Engineer: The target is an Imm26 family immunity protein from Paenibacillus, possibly a single domain of it, and the binder is a 65-residue minibinder.

Target sequence: MRKKKVNIGDVFVIPIKENRYGYGQVVLFGSFFKIFIAFDFITDEKITDIKEILSKDIIILIRSNLVFIEDGYWTILGNAELPVDLALPEYYIREGLDDSELVTAEEDYVRIATEEDLKKYSINATYTPGVLEDILNAIVDGEDWKEEYGDVVYKP

Starting design: FDLNAPKLYVEIYDEDGELVSSANFRGGFPIDPEEMEILEESEDEATLFIVVEGKPYIAKVILLK

This is the structural model for those sequences.
Amino acid sequence: MRKKKVNIGDVFVIPIKENRYGYGQVVLFGSFFKIFIAFDFITDEKITDIKEILSKDIIILIRSNLVFIEDGYWTILGNAELPVDLALPEYYIREGLDDSELVTAEEDYVRIATEEDLKKYSINATYTPGVLEDILNAIVDGEDWKEEYGDVVYKP
Amino acid sequence: FDLNAPKLYVEIYDEDGELVSSANFRGGFPIDPEEMEILEESEDEATLFIVVEGKPYIAKVILLK
Repeated sequence: MRKKKVNIGDVFVIPIKENRYGYGQVVLFGSFFKIFIAFDFITDEKITDIKEILSKDIIILIRSNLVFIEDGYWTILGNAELPVDLALPEYYIREGLDDSELVTAEEDYVRIATEEDLKKYSINATYTPGVLEDILNAIVDGEDWKEEYGDVVYKP
Repeated sequence: FDLNAPKLYVEIYDEDGELVSSANFRGGFPIDPEEMEILEESEDEATLFIVVEGKPYIAKVILLK
């Protein structure tokens, strides 16, 4: 079976280069995007102990889609409650340059974005799952991934 | 038009023509070719018919930078 049913709280394995593995959890379903978190945990073998994975700090919060999970490229290990204090960011939408809107992670309207909002928050960028793999590979290589992907750095 | 361009701005309209989402995509447009049809395209814009969760939409896709 190629497509898997995916639920909020599903914990999954992200295979990356050099037989390394990252780990994430499904956080939110939007109409045209999904939100994942990824943990500060990259291993040389596939870890299946969800408690161990969830004990690690969250380093990435990313808008993406379910294609790699549904196609079986990323393996679901199980389901767990989301972190109690998980901070979901607000985002701005750039349309017409002068009147960007600030929205919640669920894309509910908050206000017309102020200049301070544009400095504090990120644009509502949605990334293919391959970009999450690229970020994890950059971490393995010791590269400064936050320079290009600052908008997905988790901020508690 | 290159749907795999690294930065895309997308407006999504429902079957009644109402704008229901504005989104920024990175790493390419994520819809399978089987679930979309290119209705119009130019060098820096495309209009697509797409199906998402069994529902039809029109996506206007704009190349950024």

How does the binder sit?

Analyst: Its second strand pairs with a target strand, with backbone hydrogen bonds from binder Asn24 and Arg26 to target Thr126, and from Arg26 to target Thr128. Nearby, binder Ile12, Val20, Ser21, Val52 and Tyr57 gather around Phe32, an aromatic residue in a target loop. All structures and outcomes here are model predictions, untested by experiment. Each trial builds on the best design so far and is compared with it.

Engineer: What's the predicted effect of p.Ile12Leu on binding?

Analyst: Neutral. Leucine lies against target Phe32 from the binder's first strand, just as isoleucine does. The two are equally large and hydrophobic, so the branching seems to matter little. Ile12 stays.

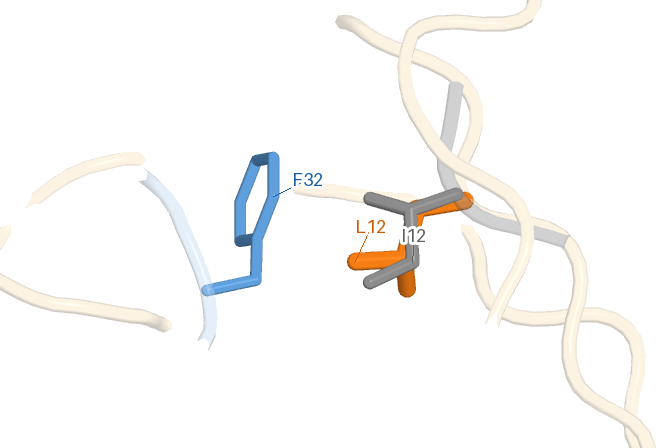
Close-up of p.Ile12Leu beside target Phe32, with the old side chain gray, the new one orange and target residues blue. Only one of the repeated predictions is pictured each time, with dashes for its possible hydrogen bonds; some don't hold up in repeat predictions, and the text doesn't count them.

Engineer: Tell me whether the p.Phe1Met variant gains or loses affinity.

Analyst: Neither; predicted affinity is about the same. At the binder's N-terminus, neither side chain makes lasting contact with the target. Phe1 remains.

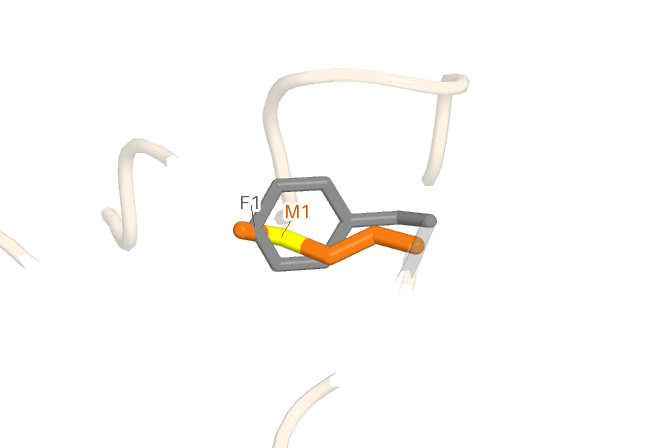
Close-up of p.Phe1Met, with no target residue near enough to be drawn.

Engineer: Suppose p.Val20Ser and p.Ser21Leu were introduced together. What would happen?

Analyst: Binding is predicted to weaken, and the pair is dropped. Both original second-strand residues touch target Phe32, while the variant has no reliable placement on the target. Losing valine's nonpolar surface or crowding position 21 could be responsible.

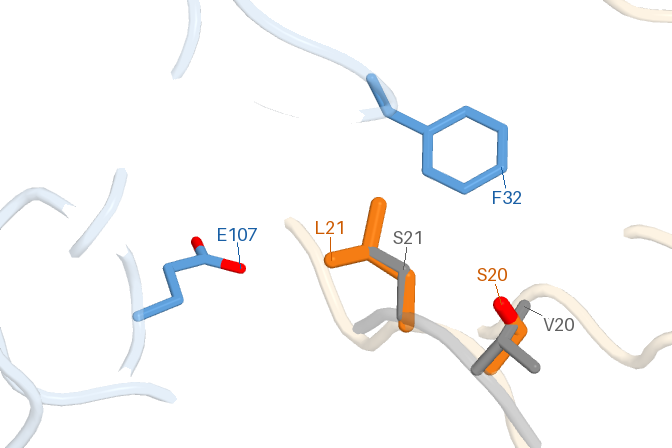
Close-up of p.Val20Ser and p.Ser21Leu with target Phe32 and Glu107.

Engineer: Say whether combining p.Ser21Asp, p.Arg26Lys and p.Gly28Glu hurts or helps.

Analyst: It hurts predicted binding, so none is kept. Originally, binder Ser21 touches target Phe32, Arg26 rests on target Ala125 and Tyr127, and loop residue Gly28 grazes target Thr128. The new binding mode is uncertain. Added negative charge may suit this acidic target poorly, but no single mutation can be blamed.

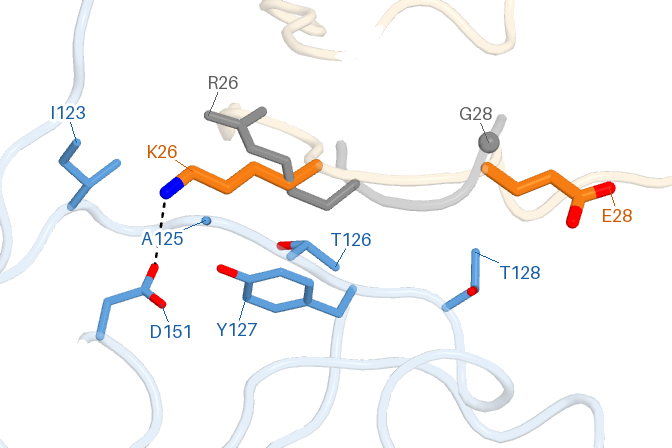
Close-up of p.Arg26Lys and p.Gly28Glu with target Ala125, Thr126, Tyr127 and Thr128.

Engineer: Comment on whether p.Asn24Ser with p.Arg26Tyr and p.Gly27Gln favours binding.

Analyst: The set disfavours modelled binding and is discarded. Binder Asn24 normally touches target Ile123 and hydrogen-bonds to target Asn124, Arg26 continues the strand pairing, and Gly27 skims target Thr128 and Val131. The variant cannot be placed with confidence. Serine's shorter reach or the loss of glycine's flexibility might contribute.

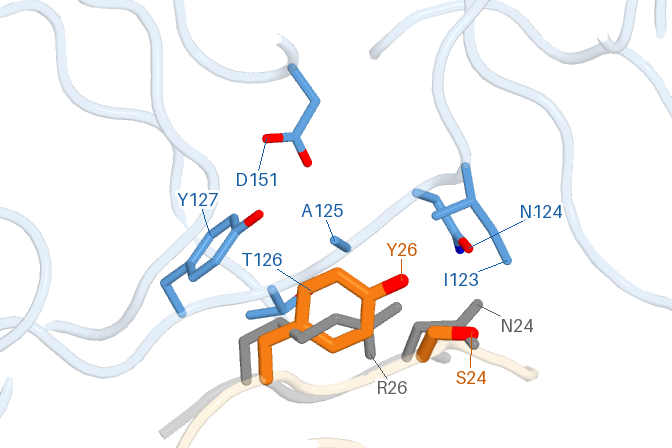
Close-up of p.Asn24Ser and p.Arg26Tyr with target Ile123, Asn124, Thr126 and Tyr127.

Engineer: Is p.Ala23Leu a gain or a loss for binding, in your view?

Analyst: A predicted gain. Alanine, in the binder's pairing strand, only brushes target Asn124, whereas leucine reaches target Phe32. The longer hydrophobic side chain probably covers more of that ring. This becomes the best design so far.

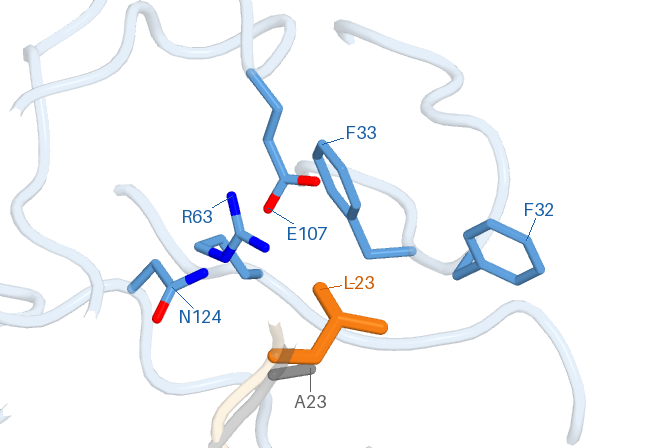
Close-up of p.Ala23Leu with target Phe32, Arg63 and Asn124.

Engineer: What effect is p.Phe25Ser predicted to have?

Analyst: A neutral one. Phenylalanine rests on target Thr126, which serine hardly reaches. However, the binder's following loop engages: Gly27 forms a backbone hydrogen bond to target Thr128, and Pro30 forms one to target Asn65 while touching Thr126. Binder Ser22 leaves target Ile93. Gains and losses may cancel, and Phe25 stays.

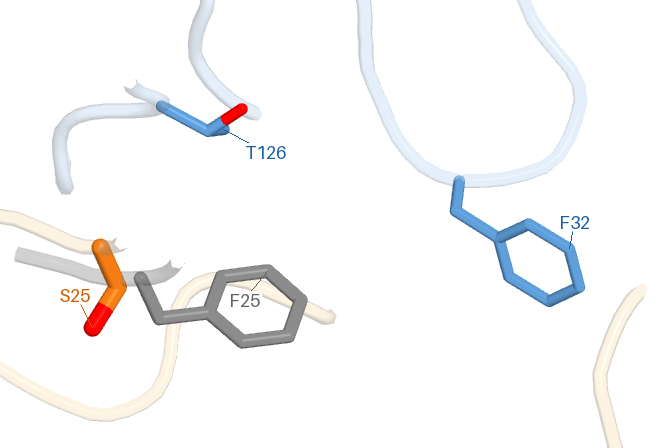
Close-up of p.Phe25Ser with target Phe32 and Thr126.

Engineer: Does a variant with p.Tyr9Asn, p.Asn24Asp and p.Arg26Pro gain or lose affinity?

Analyst: It loses a great deal of predicted affinity and is rejected. In the best design so far, binder Tyr9 hydrogen-bonds to target Arg94, Asn24 to target Ile93 and Asn124, and Arg26 forms a salt bridge with target Glu95. No dependable complex emerges afterwards. Proline lacks the backbone NH used in strand pairing, making it a plausible cause, though it isn't isolated.

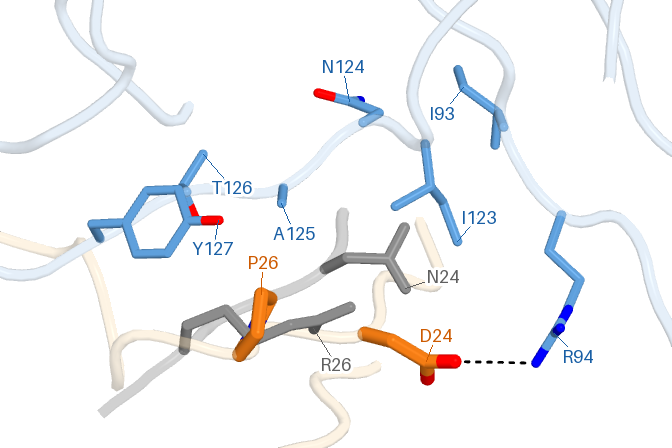
Close-up of p.Asn24Asp and p.Arg26Pro with target Ile93, Asn124, Thr126 and Tyr127.

Engineer: Suppose the binder took p.Leu23Lys, p.Phe25Trp and p.Arg26Lys. What then?

Analyst: Binding is expected to weaken sharply, so these are left out. The original residues meet target Phe32, Thr126 and Glu95, respectively, while the variant's position is unresolved. A charge replacing leucine near Phe32, or a larger ring beside the paired strands, could each be costly.

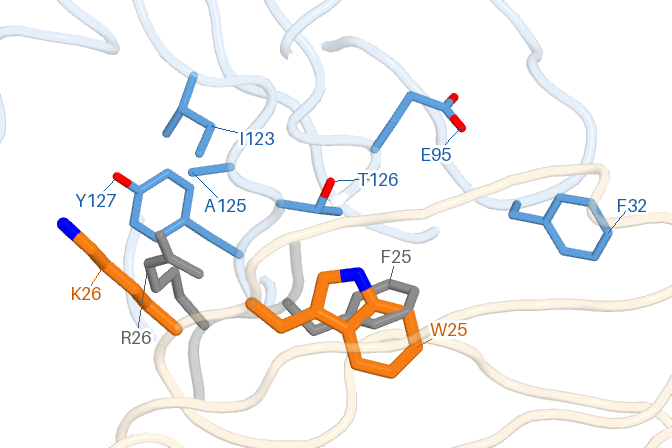
Close-up of p.Phe25Trp and p.Arg26Lys with target Phe32, Glu95, Thr126 and Tyr127.

Engineer: Does p.Ser21Ala hurt or help?

Analyst: Neither, by prediction. Alanine keeps the contact with target Phe32 but gives up serine's hydrogen bond to target Glu107, and binder Ser22 loses target Ile93. That hydrogen bond seems to add little here. Ser21 is retained.

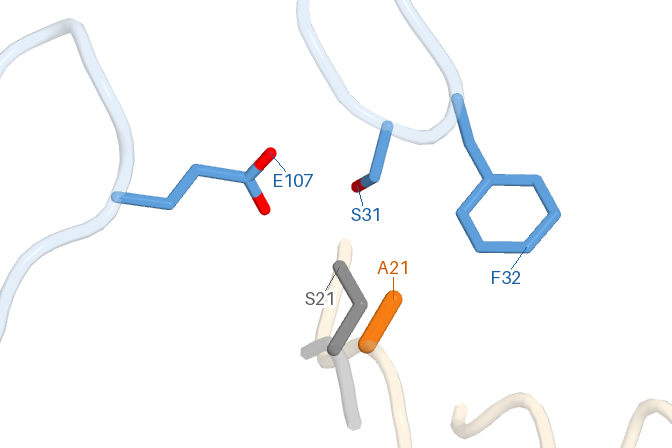
Close-up of p.Ser21Ala with target Ser31, Phe32 and Glu107.

Engineer: Do p.Ile12Asn, p.Phe25Tyr and p.Arg26Trp together favour or disfavour binding?

Analyst: They disfavour computed binding and aren't adopted. Binder Tyr25 adds a hydrogen bond to the backbone of target Phe32, and binder Glu53 gains a salt bridge with target Lys34. But Trp26, while preserving the strand pairing, loses the salt bridge to target Glu95, and Asn12 sets a polar amide against the Phe32 ring. Those changes may outweigh the new bonds.

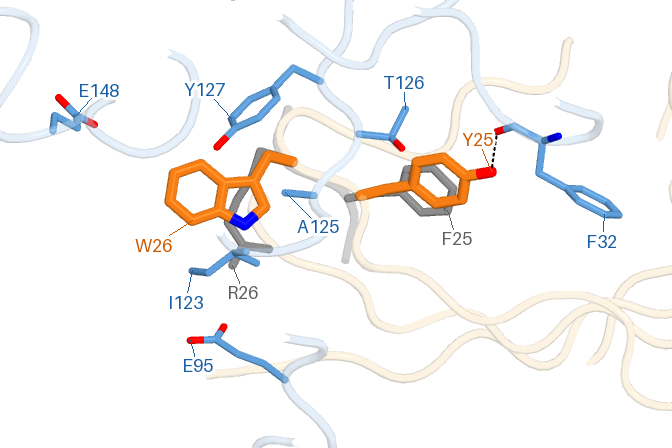
Close-up of p.Phe25Tyr and p.Arg26Trp with target Phe32, Glu95, Thr126 and Tyr127.

Engineer: Is p.Pro30Ala with p.Met36Leu a gain or a loss?

Analyst: A gain in the prediction, and both enter the best design so far. Proline only grazes target Asn65, while alanine makes a backbone hydrogen bond to it and touches target Thr126. Along that binder loop, Gly27 bonds to target Thr128, Ile31 meets target Phe32 and Asp32 meets target Val67. Removing proline's ring may let the loop settle. Position 36, in the binder's third strand, has no stable target contact either way, but an indirect contribution is possible.

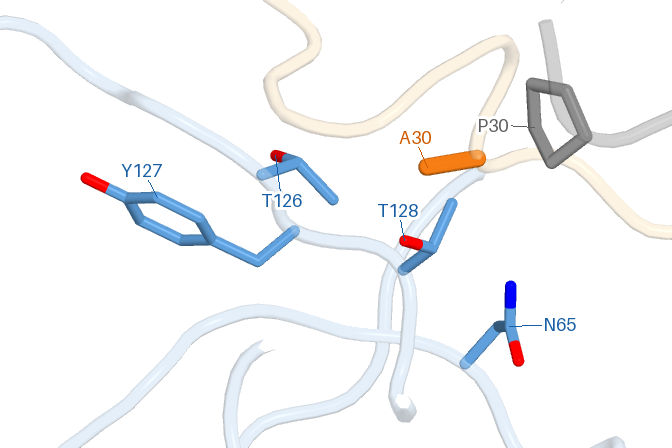
Close-up of p.Pro30Ala with target Asn65, Thr126, Tyr127 and Thr128.

Engineer: What's the predicted effect of p.Phe25Ser on this background?

Analyst: Strongly positive, and it joins the best design so far. Serine again scarcely touches target Thr126, but binder Ala30 gains target Tyr127 and Asp32 gains target Asn65, while binder Val20 and Leu23 lose target Phe32. Removing the ring perhaps lets the altered loop lie closer, although the contacts don't fully explain so large a gain. The same mutation is neutral alongside Pro30 and Met36, so context matters.

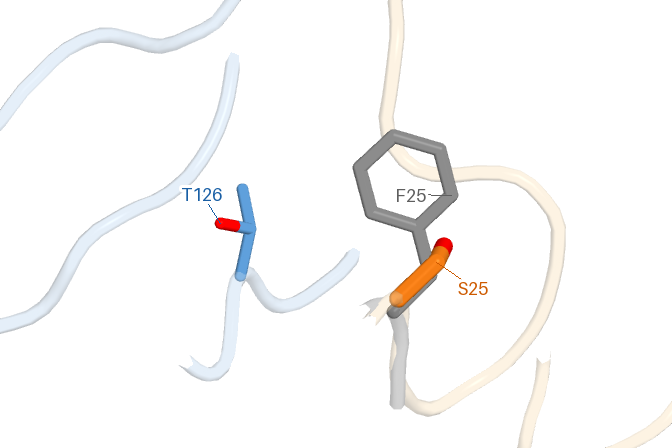
Close-up of p.Phe25Ser with target Thr126.

Engineer: Tell me whether p.Leu23Phe, p.Arg26Ile and p.Asp32Ala together gain or lose affinity.

Analyst: They gain predicted affinity, and all are carried forward. Binder Phe23 lies against target Asn124 and Thr126, which leucine by now only skims. Ile26, a good strand former, keeps the backbone pairing and the contact with target Tyr127. Ala32 still touches target Asn65 and removes a negative charge near target Glu70. Binder Asn24 trades its Ile123 contact and Asn124 side-chain bond for a hydrogen bond to target Glu95, while Ser22 bonds to target Glu107 and Val20 regains Phe32. Better packing and less repulsion may both help; the credit can't be divided.

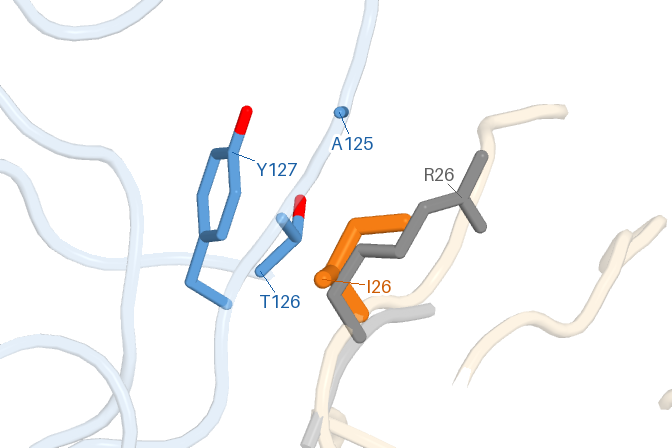
Close-up of p.Arg26Ile with target Ala125, Thr126 and Tyr127.

Engineer: Suppose p.Ser25Ile were introduced. What would happen to binding?

Analyst: It is predicted to weaken greatly, so Ser25 stays. Isoleucine makes no more of target Thr126 than serine does. Binder Tyr9 and Phe23 pick up target Arg94 and Phe32, but Ile31 loses Phe32 and Asn24 loses its bond to target Glu95. As with phenylalanine here, bulk may hinder the Ala30-containing loop from settling.

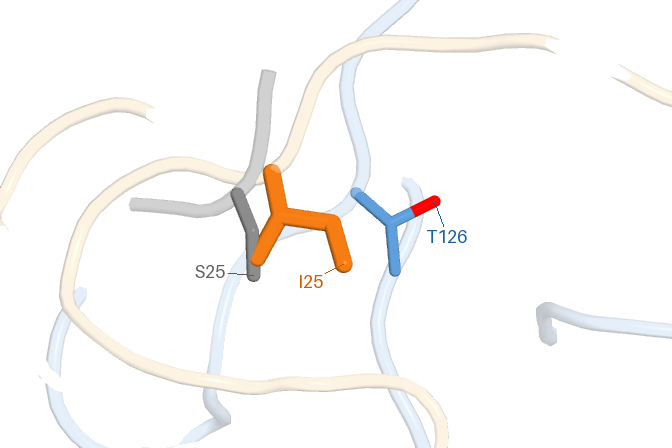
Close-up of p.Ser25Ile with target Thr126.

Engineer: Say whether p.Ile31Tyr hurts or helps.

Analyst: It hurts badly in the model, and Ile31 is kept. Tyrosine still meets target Phe32 from the binder loop, but hydrogen bonds vanish from binder Ser21 and Ser22 to target Glu107, and from Asn24 to target Glu95. The larger ring may push the binder out of position.

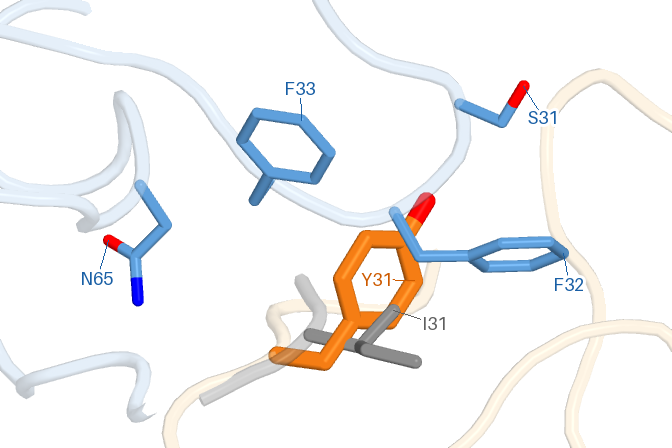
Close-up of p.Ile31Tyr with target Ser31, Phe32, Phe33 and Asn65.

Engineer: Comment on whether p.Ile12Trp, p.Ile31Arg and p.Tyr57Asp together favour binding.

Analyst: They strongly disfavour predicted binding and are set aside. Binder Trp12 and Arg31 still touch target Phe32, but Asp57 lacks tyrosine's contact with it, and binder Val52 loses it too. Asn24's bond to target Glu95 also goes. A new salt bridge from binder Glu53 to target Lys34 apparently cannot offset adding bulk and charge to a hydrophobic cluster.

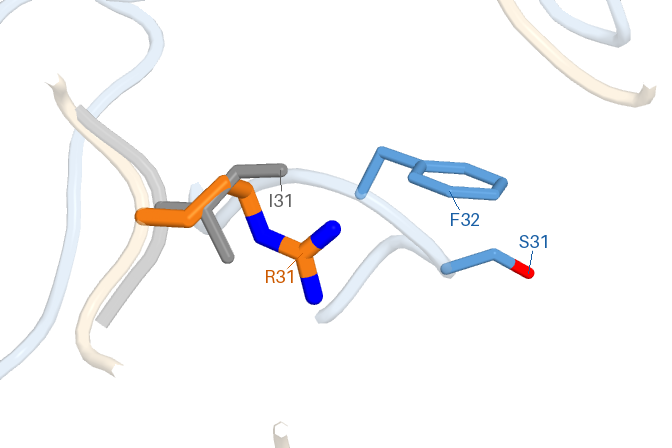
Close-up of p.Ile31Arg with target Ser31 and Phe32.

Engineer: Is p.Tyr57Thr a gain or a loss, in your view?

Analyst: A predicted loss, so Tyr57 remains. From the binder's fifth strand, tyrosine reaches target Phe32, while threonine makes no lasting contact. Binder Val20 also leaves Phe32 and Asn24 loses target Glu95, though the Glu53 salt bridge to target Lys34 appears. Threonine, like aspartate, seems too short to replace the ring.

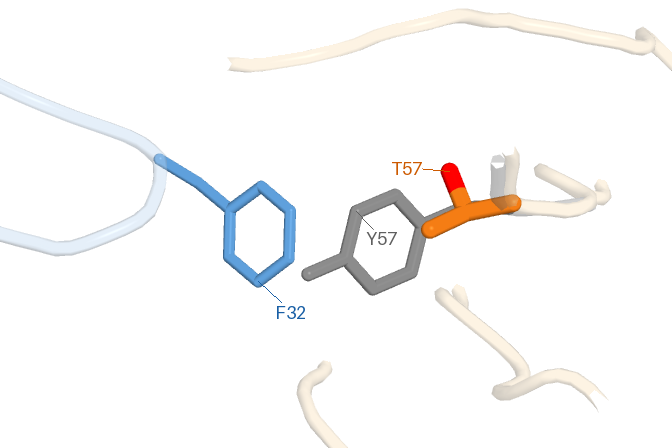
Close-up of p.Tyr57Thr with target Phe32.

Engineer: What's the predicted effect of p.Ala30Asp?

Analyst: Strongly negative, and Ala30 stays. Aspartate keeps alanine's contacts, touches target Ser64, and adds hydrogen bonds to target Asn65, Thr126 and the Thr128 backbone, while binder Asn24 loses target Glu95. Contacts alone don't explain the drop. Stripping water from a carboxylate in this close-fitting spot may cost more than the bonds repay.

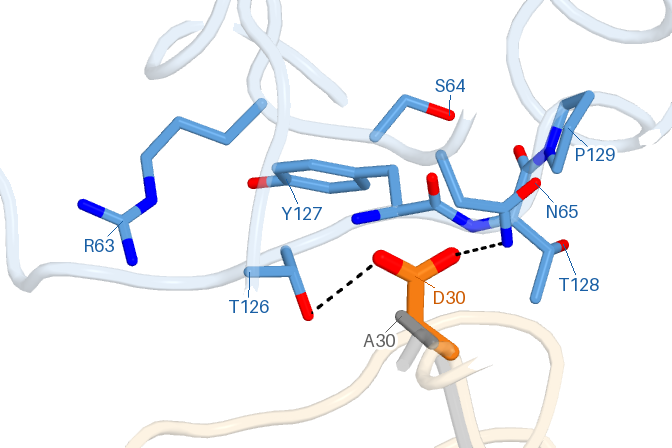
Close-up of p.Ala30Asp with target Ser64, Asn65, Thr126, Tyr127 and Thr128.

Engineer: Which design is the best overall?

Analyst: The one carrying p.Ala23Phe, p.Phe25Ser, p.Arg26Ile, p.Pro30Ala, p.Asp32Ala and p.Met36Leu. It is predicted to bind far better than the start, with a confidently modelled interface.

Final design: FDLNAPKLYVEIYDEDGELVSSFNSIGGFAIAPEELEILEESEDEATLFIVVEGKPYIAKVILLK

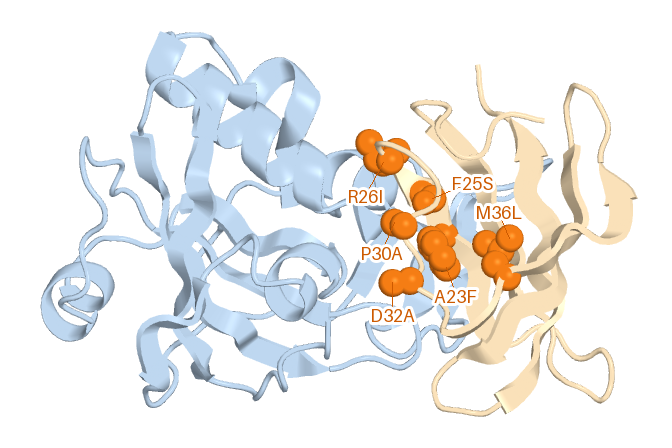
The whole final complex, with the target pale blue, the binder pale orange and side chains that differ from the start as orange spheres.

Engineer: What does this target want from a binder?

Analyst: The predictions favour a strand whose backbone, at binder positions 22, 24 and 26, bonds along target Asn124 to Thr128. Binder Asn24 adds a hydrogen bond to target Glu95, position 23 suits a sizeable hydrophobic residue, and isoleucine serves at 26 without a charge. The following loop, with Gly27, Ala30 and Ala32, fits against target Thr128 and Asn65, and does best with a small serine at 25.

They also favour enclosing target Phe32 with medium aliphatic side chains at binder positions 12, 20, 31 and 52, a small residue at 21 and tyrosine at 57.

They weigh against bulk at 25 once the loop is engaged, aspartate at 30, tyrosine at 31 and a short side chain at 57. Proline in the pairing strand and charge around Phe32 also look unfavourable, though that evidence comes from combined mutations.